# Fitting a nanobody to the helices of BetI

A lone tryptophan sits among the small nonpolar and charged side chains of a mostly helical site on BetI, a putative HTH-type transcriptional regulator from Actinomycetes. Our binder is a nanobody, and each variant is built on the current lead, the best design so far. All structures and binding effects here are computed, not measured.

Target sequence: MMASTKNGKQPAHRPSRRQHIITAAVRVFGRNGFAETSIQDIADEAQVVPTAVYYHFDGKEELLELAMRRVFDQLNAVVEAARPESEPGDAEGLIRVIDAVWDWVEQNPDEARLYQVQVASANGSVKVLRDEFEQRHVQRGYDYLPEGTTRSPRAAKVRHASQALAVRTLISTTMLVTALRAEGGPLSQLPSRSVLEAVRELALRIVATEQKPAKPAKTAKAAKSVKSAKPATSRT

Starting nanobody: DVQLQESGGGLVQAGGSLRLSCAASGSISSAFMSGWWRQAPGKEREFVARINNRGDTLLADSVKGRFTISIDSAENTLALQMNRLKPEDTAVYYCFAIWDQVYWGQGTQVTVSS

Structure prediction before any mutation:
């Protein structure tokens, strides 16, 4: 009986049998999706019999929760280590976050795919985990971006929403872009280095837009491309 | 439970060098990311350097060209070689490593006198 293998007792670099099965679940859920995955599929991936899976877990719903906890915990750790504290307007910090998430996804493509599906559709206990993850990175957005100088109540509400979205959106974009490239679609035909630089440039634009209105005081020339001009997709 | 322990800190003259080491109870080369942060008195923590499990490194602009980060797999340590030290490098230096979560060391003091 593996009663001593409580979750979190062993370091990740020396996985228990329980942790080994969770790793298999992450991979199979990421490849096939939750609904299309059976306990037999997980058992096959882990190279165990289905009864060994049921010895440790109540079913695939519990395994999904544990898989998602691992994914969110690892992403939180990656972002924390890249930028554990925020200063308003720290573009270098956002670049460090993007680079770290990019590296993580390259090494963990199934985890990244699972994240993307669950961000959109989680319920039950997985929704609680997702909401905690989202709230943390909403708060980082508030910490990263300075208060604006606008006096319009409507513009202030838009700025507040922009702050909330900034960090979590850059994380999600980085993860989605790298996952789509791994699938071999149109983005995989672009040089990897060019795509990463484009994502970094998004972060720089977010920081620059939130810190300074365009000069002169009439801001339409520098900021128009975001809202009032036609999307200038041919510029890049 | 993973433990990280820094060593190699101390007092050094400006322009001098120090080598910090971070020993881990787990395999440091298997961490998918490890590195160093520092905190000077009255200041927020500042990123210094990181290295992933493929050997790719990133250093803060303030230390590029002066600091080098590396992993010694044989000794199971993360190292920070600090050259051409300046008084503004004075801080407590913390190592970190990521496996299932982030683990932090307790810190080692580096003091650079002018």
């Amino acid at each position: 009986m593996m009663a001593s293998t409580k979750n979190g007792k062993q370091p990740a670099h020396r996985p228990s049998r329980r942790q080994h099965i969770i790793t298999a679940a992450v991979r199979v859920f990421g490849r096939n999706g939750f609904a299309e995955t059976s306990i037999q599929d997980i058992a096959d991936e882990a190279q165990v019999v289905p009864t060994a899976v049921y010895y440790h877990f109540d079913g695939k719903e519990e395994l999904l929760e544990l898989a998602m906890r691992r994914v969110f915990d690892q992403l939180n750790a990656v972002v924390e280590a890249a930028r554990p504290e925020s200063e308003p307007g720290d573009a270098e910090g956002l670049i460090r976050v993007i680079d770290a998430v990019w590296d993580w996804v390259e090494q963990n493509p199934d985890e990244a795919r699972l994240y993307q599906v669950q961000v959109a559709s989680a319920n039950g206990s997985v929704k609680v985990l997702r909401d905690e993850f989202e709230q943390r990175h909403v708060q980082r957005g508030y910490d990263y971006l300075p208060e604006g100088t606008t006096r319009s109540p409507r513009a202030a509400k838009v700025r507040h929403a922009s702050q909330a979205l900034a960090v979590r959106t850059l994380i999600s974009t980085t993860m989605l872009v790298t996952a789509l490239r791994a699938e071999g679609g149109p983005l995989s035909q672009l040089p990897s280095r060019s795509v990463l630089e484009a994502v970094r440039e998004l972060a720089l634009r977010i920081v620059a837009t939130e810190q300074k209105p365009a000069k002169p005081a009439k801001t339409a020339k520098a900021a128009k491309s975001v809202k009032s001009a036609k999307p200038a997709t041919s510029r890049t | 439970d993973v433990q990280l322990q820094e060593s190699g800190g101390g007092l050094v003259q400006a322009g001098g060098s120090l080598r910090l080491s971070c020993a881990a109870s787990g395999s440091i080369s298997s961490a998918f990311m490890s590195g160093w942060w520092r905190q000077a008195p009255g200041k927020e923590r500042e990123f210094v350097a990181r290295i992933n499990n493929r050997g790719d490194t990133l250093l803060a602009d303030s230390v590029k060209g002066r600091f080098t980060i590396s992993i010694d797999s044989a000794e199971n340590t993360l190292a920070l070689q600090m050259n051409r030290l300046k008084p503004e490098d004075t801080a407590v230096y913390y190592c970190f490593a990521i496996w299932d979560q982030v683990y932090w060391g307790q810190g080692t003091q580096v003091t650079v006198s002018s």

Numbering runs sequentially along each chain, not by an antibody scheme. Swaps are always in the nanobody.

## CDR1 and CDR2

Should we worry that R50H might wreck binding? In CDR2, R50 forms a salt bridge with target D103.

Result: Yes, binding is predicted to worsen, and the variant cannot be placed reliably. Histidine is shorter and mostly neutral, so it probably cannot replace arginine's reach or charge.

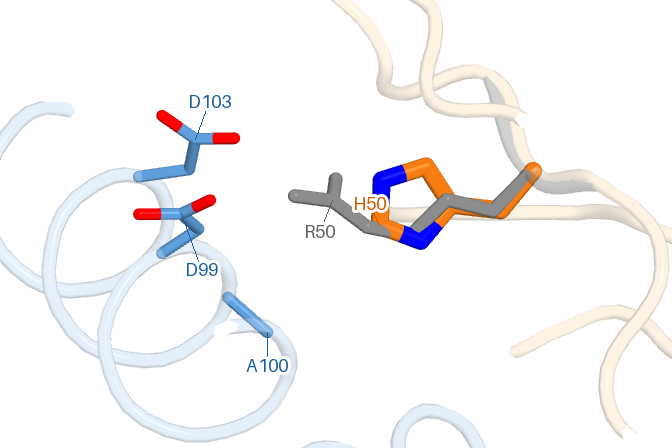
R50H near target D99, A100 and D103, with the old side chain gray, the new one orange and target residues blue. Only one of the repeated predictions is pictured each time, with dashes for its possible hydrogen bonds; only those that persist from model to model count as bonds in the text.

Does F32H with L58F at least match the current lead? F32 in CDR1 rests on target V78 and W104, and L58 in CDR2 on target R96.

Result: No, it is predicted to fall short. No clear binding mode emerges. A polar ring may suit the greasy patch poorly, but either swap could be responsible.

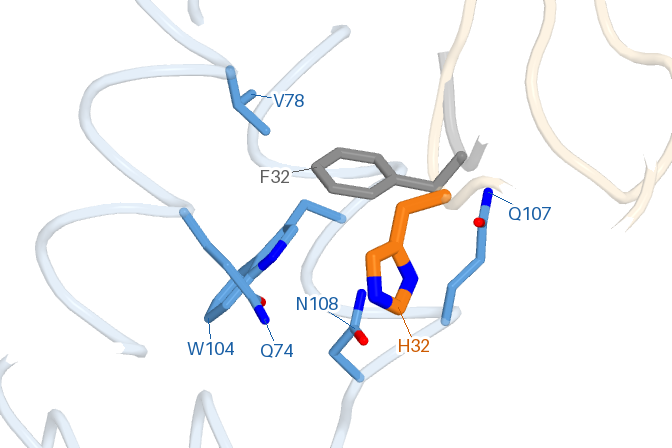
F32H near target V78, W104 and Q107.

Does G26K make the nanobody bind better? G26 in CDR1 only grazes target H13.

Result: No, modelled binding is worse, with no dependable pose. So slight a contact explains little, though the loop may need glycine's flexibility.

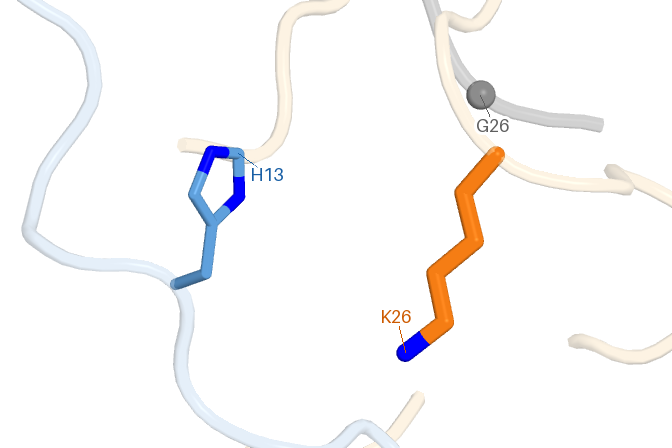
G26K beside target H13.

Would L58Y bind more weakly or more strongly? The leucine lies against target R96.

Result: Much more strongly, the prediction says, and this becomes the current lead. Y58 packs against target P84 and R96 and hydrogen-bonds to target E85 and R96. The nanobody shifts, bringing its F47 and R50 to target A81, while its W37 trades target P84 for E80. Tyrosine probably suits this spot by offering a ring to the proline and a hydroxyl to its polar neighbors.

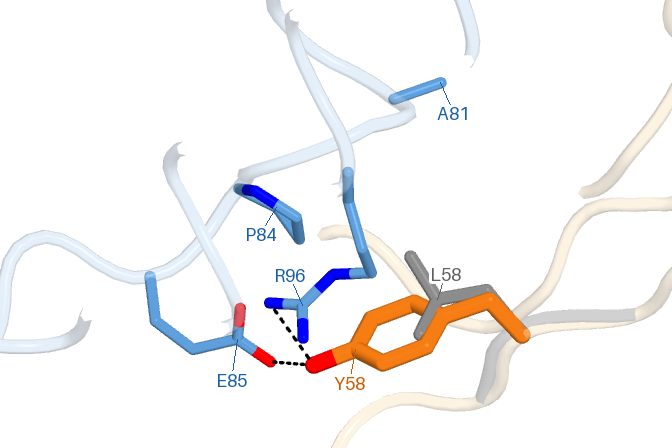
L58Y among target A81, P84, E85 and R96.

Would adopting F32Q with R54E improve our binder? F32 now nestles among target V78, D103, W104 and Q107, while R54 in CDR2 forms salt bridges with target D103 and E106.

Result: No, a large setback is predicted, and the placement is uncertain. Losing the aromatic ring and pointing an acid at two other acids could both contribute.

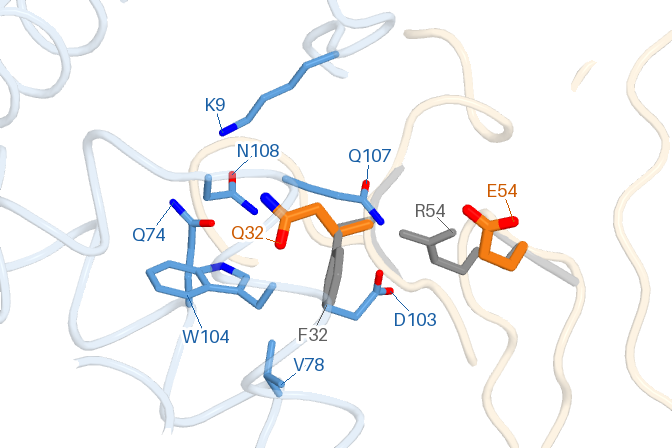
F32Q and R54E near target V78, D103, W104 and Q107.

## CDR3 and the neighboring loops

True or false: W99L would favor binding. In the current lead, this CDR3 tryptophan leans on target P11.

Result: True, as computed, and the swap is carried forward. L99 merely brushes target Q74, but the pose adjusts: binder I98 gains target V78, while binder R54 loses target E106. Removing bulk may let CDR3 settle against the helix.

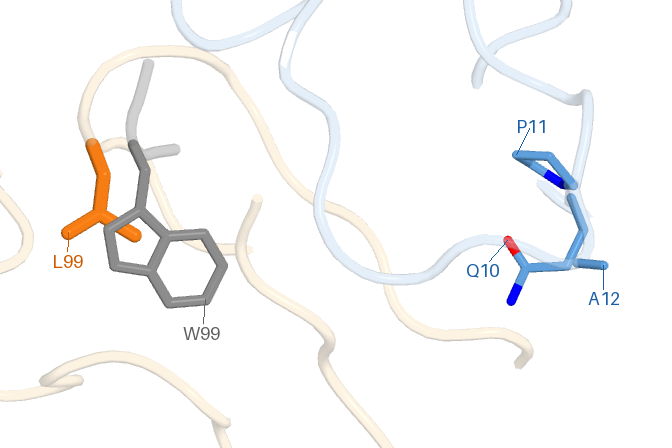
W99L near target Q10, P11 and A12.

Is there reason to fear F32K with R54H? F32 still covers the patch around target V78 and W104, and R54 pairs with target D103.

Result: Yes, binding is predicted to worsen sharply, with no trustworthy pose. Putting a charge on a nonpolar patch and giving up a salt bridge are both plausible costs.

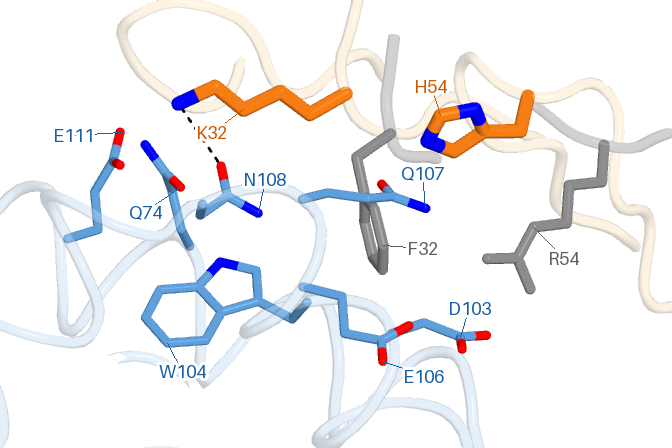
F32K and R54H near target D103, W104, E106 and Q107.

Does V102R clear the bar set by the current lead? V102 in CDR3 sits against target D73, Q74 and A77.

Result: No, predicted binding falls far short, and no convincing complex forms. Despite the nearby acid, arginine is probably too large for this close approach to the helix.

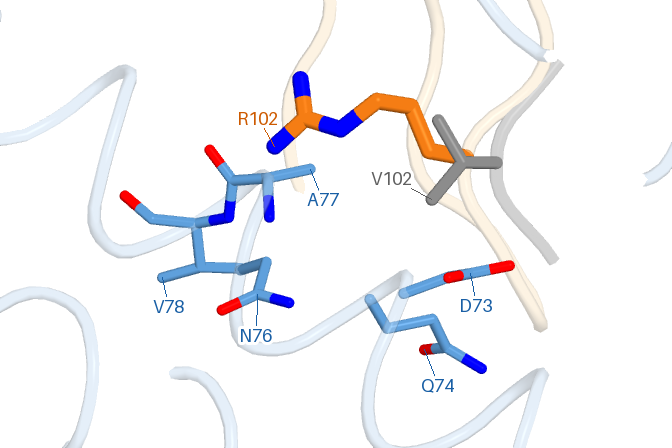
V102R beside target D73, Q74 and A77.

Does R50H help in the current lead? R50 now packs against target A81 and A82 and hydrogen-bonds to the A81 backbone, close to the like charge of target R96.

Result: No, it is expected to bind far worse, again without a reliable pose. Arginine's reach and hydrogen bonding seem to outweigh any relief from repulsion.

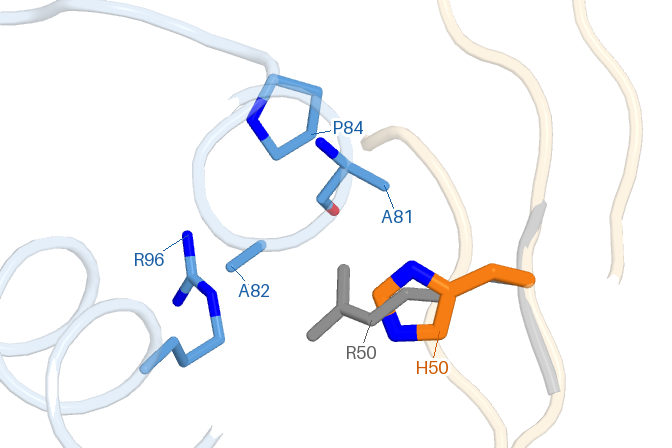
R50H near target A81, A82, P84 and R96.

## Along the helix from target R70 to A81

Would L99A with Q101D weaken or strengthen binding? L99 skims target Q74, while Q101 hydrogen-bonds to target Q19 and rests on target R70.

Result: Strengthen it, by prediction, so both swaps join the current lead. In a shifted pose, A99 still only skims target Q74, and D101 makes a salt bridge with target R70 despite the nearby negative charge of target D73. That pairing is an appealing explanation, but the smaller residue at 99 may also help.

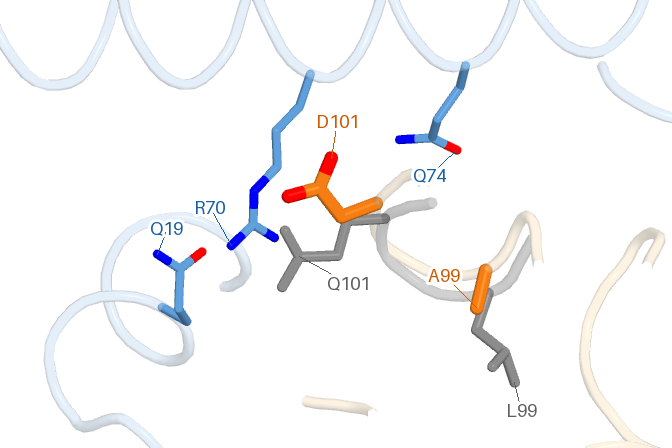
Q101D and L99A near target Q19, R70 and Q74.

Would switching to V102N be an improvement? The valine still lies against target D73, Q74 and A77.

Result: No, it is a major predicted setback. N102 hydrogen-bonds to the backbone of target D73, and the pose moves. Binder D100 loses its salt bridge to target R70, while binder R54 and A99 gain polar contacts with target E106 and Q74, respectively. Together with V102R, this suggests the position needs compact, nonpolar packing.

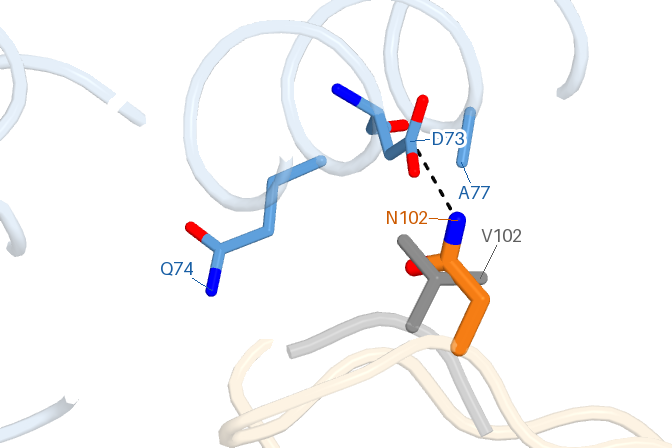
V102N beside target D73, Q74 and A77.

True or false: I98Y would favor binding. I98 in CDR3 fits against target Q74, A77 and V78.

Result: False; it is computed to disfavor binding heavily, leaving the pose unresolved. Tyrosine probably overfills a space suited to isoleucine.

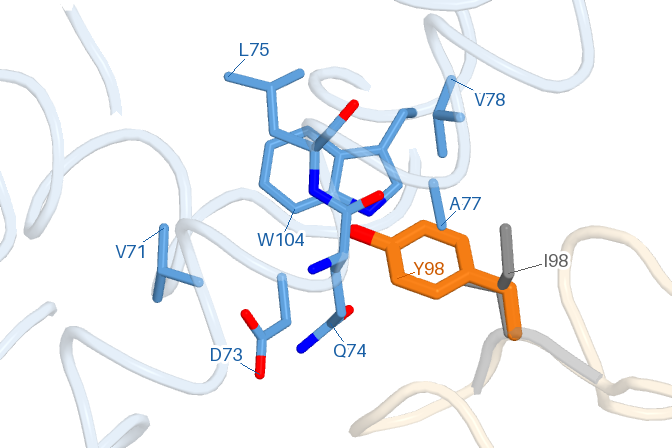
I98Y near target Q74, A77, V78 and W104.

Should F96S worry us? F96, at the base of CDR3, makes only glancing contact with target A81.

Result: Yes, predicted binding drops steeply, and the variant finds no clear position. The contact alone does not explain this; the ring may support the nanobody's own loop structure.

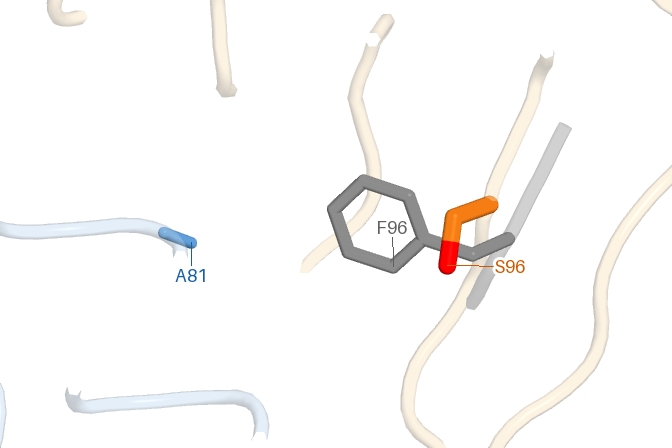
F96S beside target A81.

## Around target D103

Is R54K at least as good as the current lead? R54 forms a salt bridge with target D103.

Result: Yes, it roughly matches it in predicted binding, though the lead keeps arginine. K54 makes the same bridge, suggesting that either long, positive side chain serves.

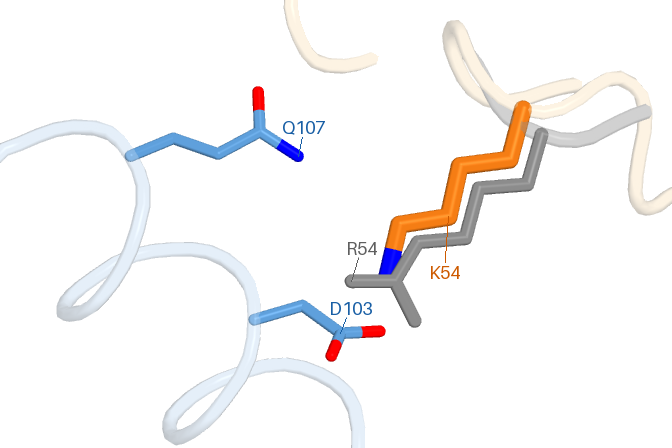
R54K near target D103 and Q107.

Does M33W boost binding? M33 in CDR1 scarcely reaches target A81.

Result: No, modelled binding is far worse, with no credible placement. The old contact offers little explanation, but a bulky indole could crowd the interface or distort the loop.

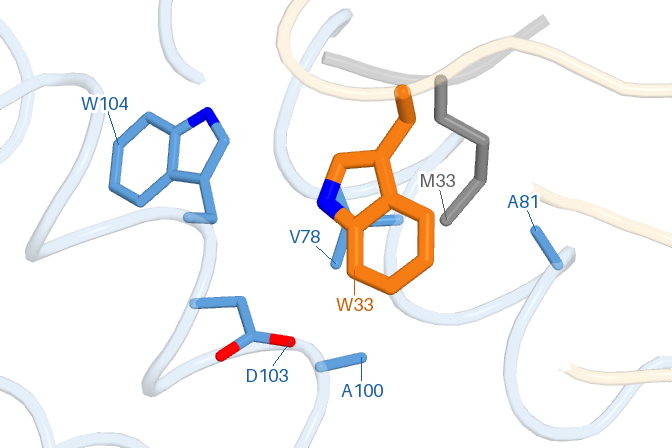
M33W near target V78, A81, D103 and W104.

## Between target T23 and Q74

Would D100T make binding weaker or stronger? D100 in CDR3 packs against and hydrogen-bonds to target T23, forms a salt bridge with target R70, and makes backbone hydrogen bonds to target R70 and Q74.

Result: Probably neither; the two are predicted to be roughly equal, and the lead keeps aspartate. T100 retains the packing and backbone bonds, so the lost salt bridge and hydrogen bond to target T23 appear dispensable.

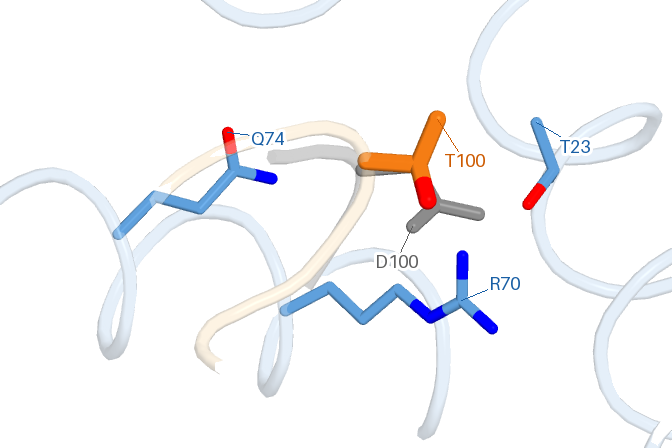
D100T among target T23, R70 and Q74.

## The whole interface

The best design carries L58Y, W99A (by way of leucine) and Q101D. It is predicted to bind far better than the start, with a confidently modelled interface.

Final nanobody: DVQLQESGGGLVQAGGSLRLSCAASGSISSAFMSGWWRQAPGKEREFVARINNRGDTYLADSVKGRFTISIDSAENTLALQMNRLKPEDTAVYYCFAIADDVYWGQGTQVTVSS

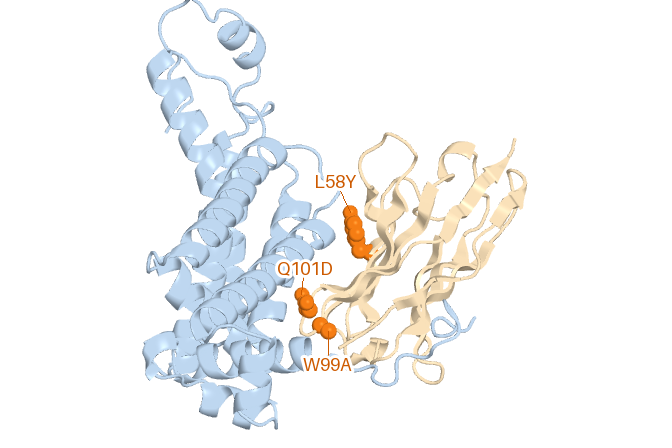
The final complex, with the target pale blue, the nanobody pale orange and side chains that differ from the start as orange spheres.

The predictions favor a nonpolar center with polar edges. At the center, binder I98 and V102 supply branched, greasy side chains to the helix around target A77. Binder F32 covers target V78 and W104, and an aromatic ring looks prudent there, although it is never swapped alone.

On one edge, the predictions favor tyrosine at binder position 58 against target P84 and R96, arginine at 50 reaching the backbone of target A81, and arginine or lysine at 54 facing target D103. On the other, they favor a small residue at binder position 99 combined with an acid at 101 beside target R70. Binder position 100 accepts aspartate or threonine, both of which keep its backbone hydrogen bonds.

The predictions argue against extra bulk at binder positions 33 and 98, large or polar side chains at 102, and histidine at 50. They also favor keeping binder G26 and F96: a residue that hardly meets the target is not necessarily free to change.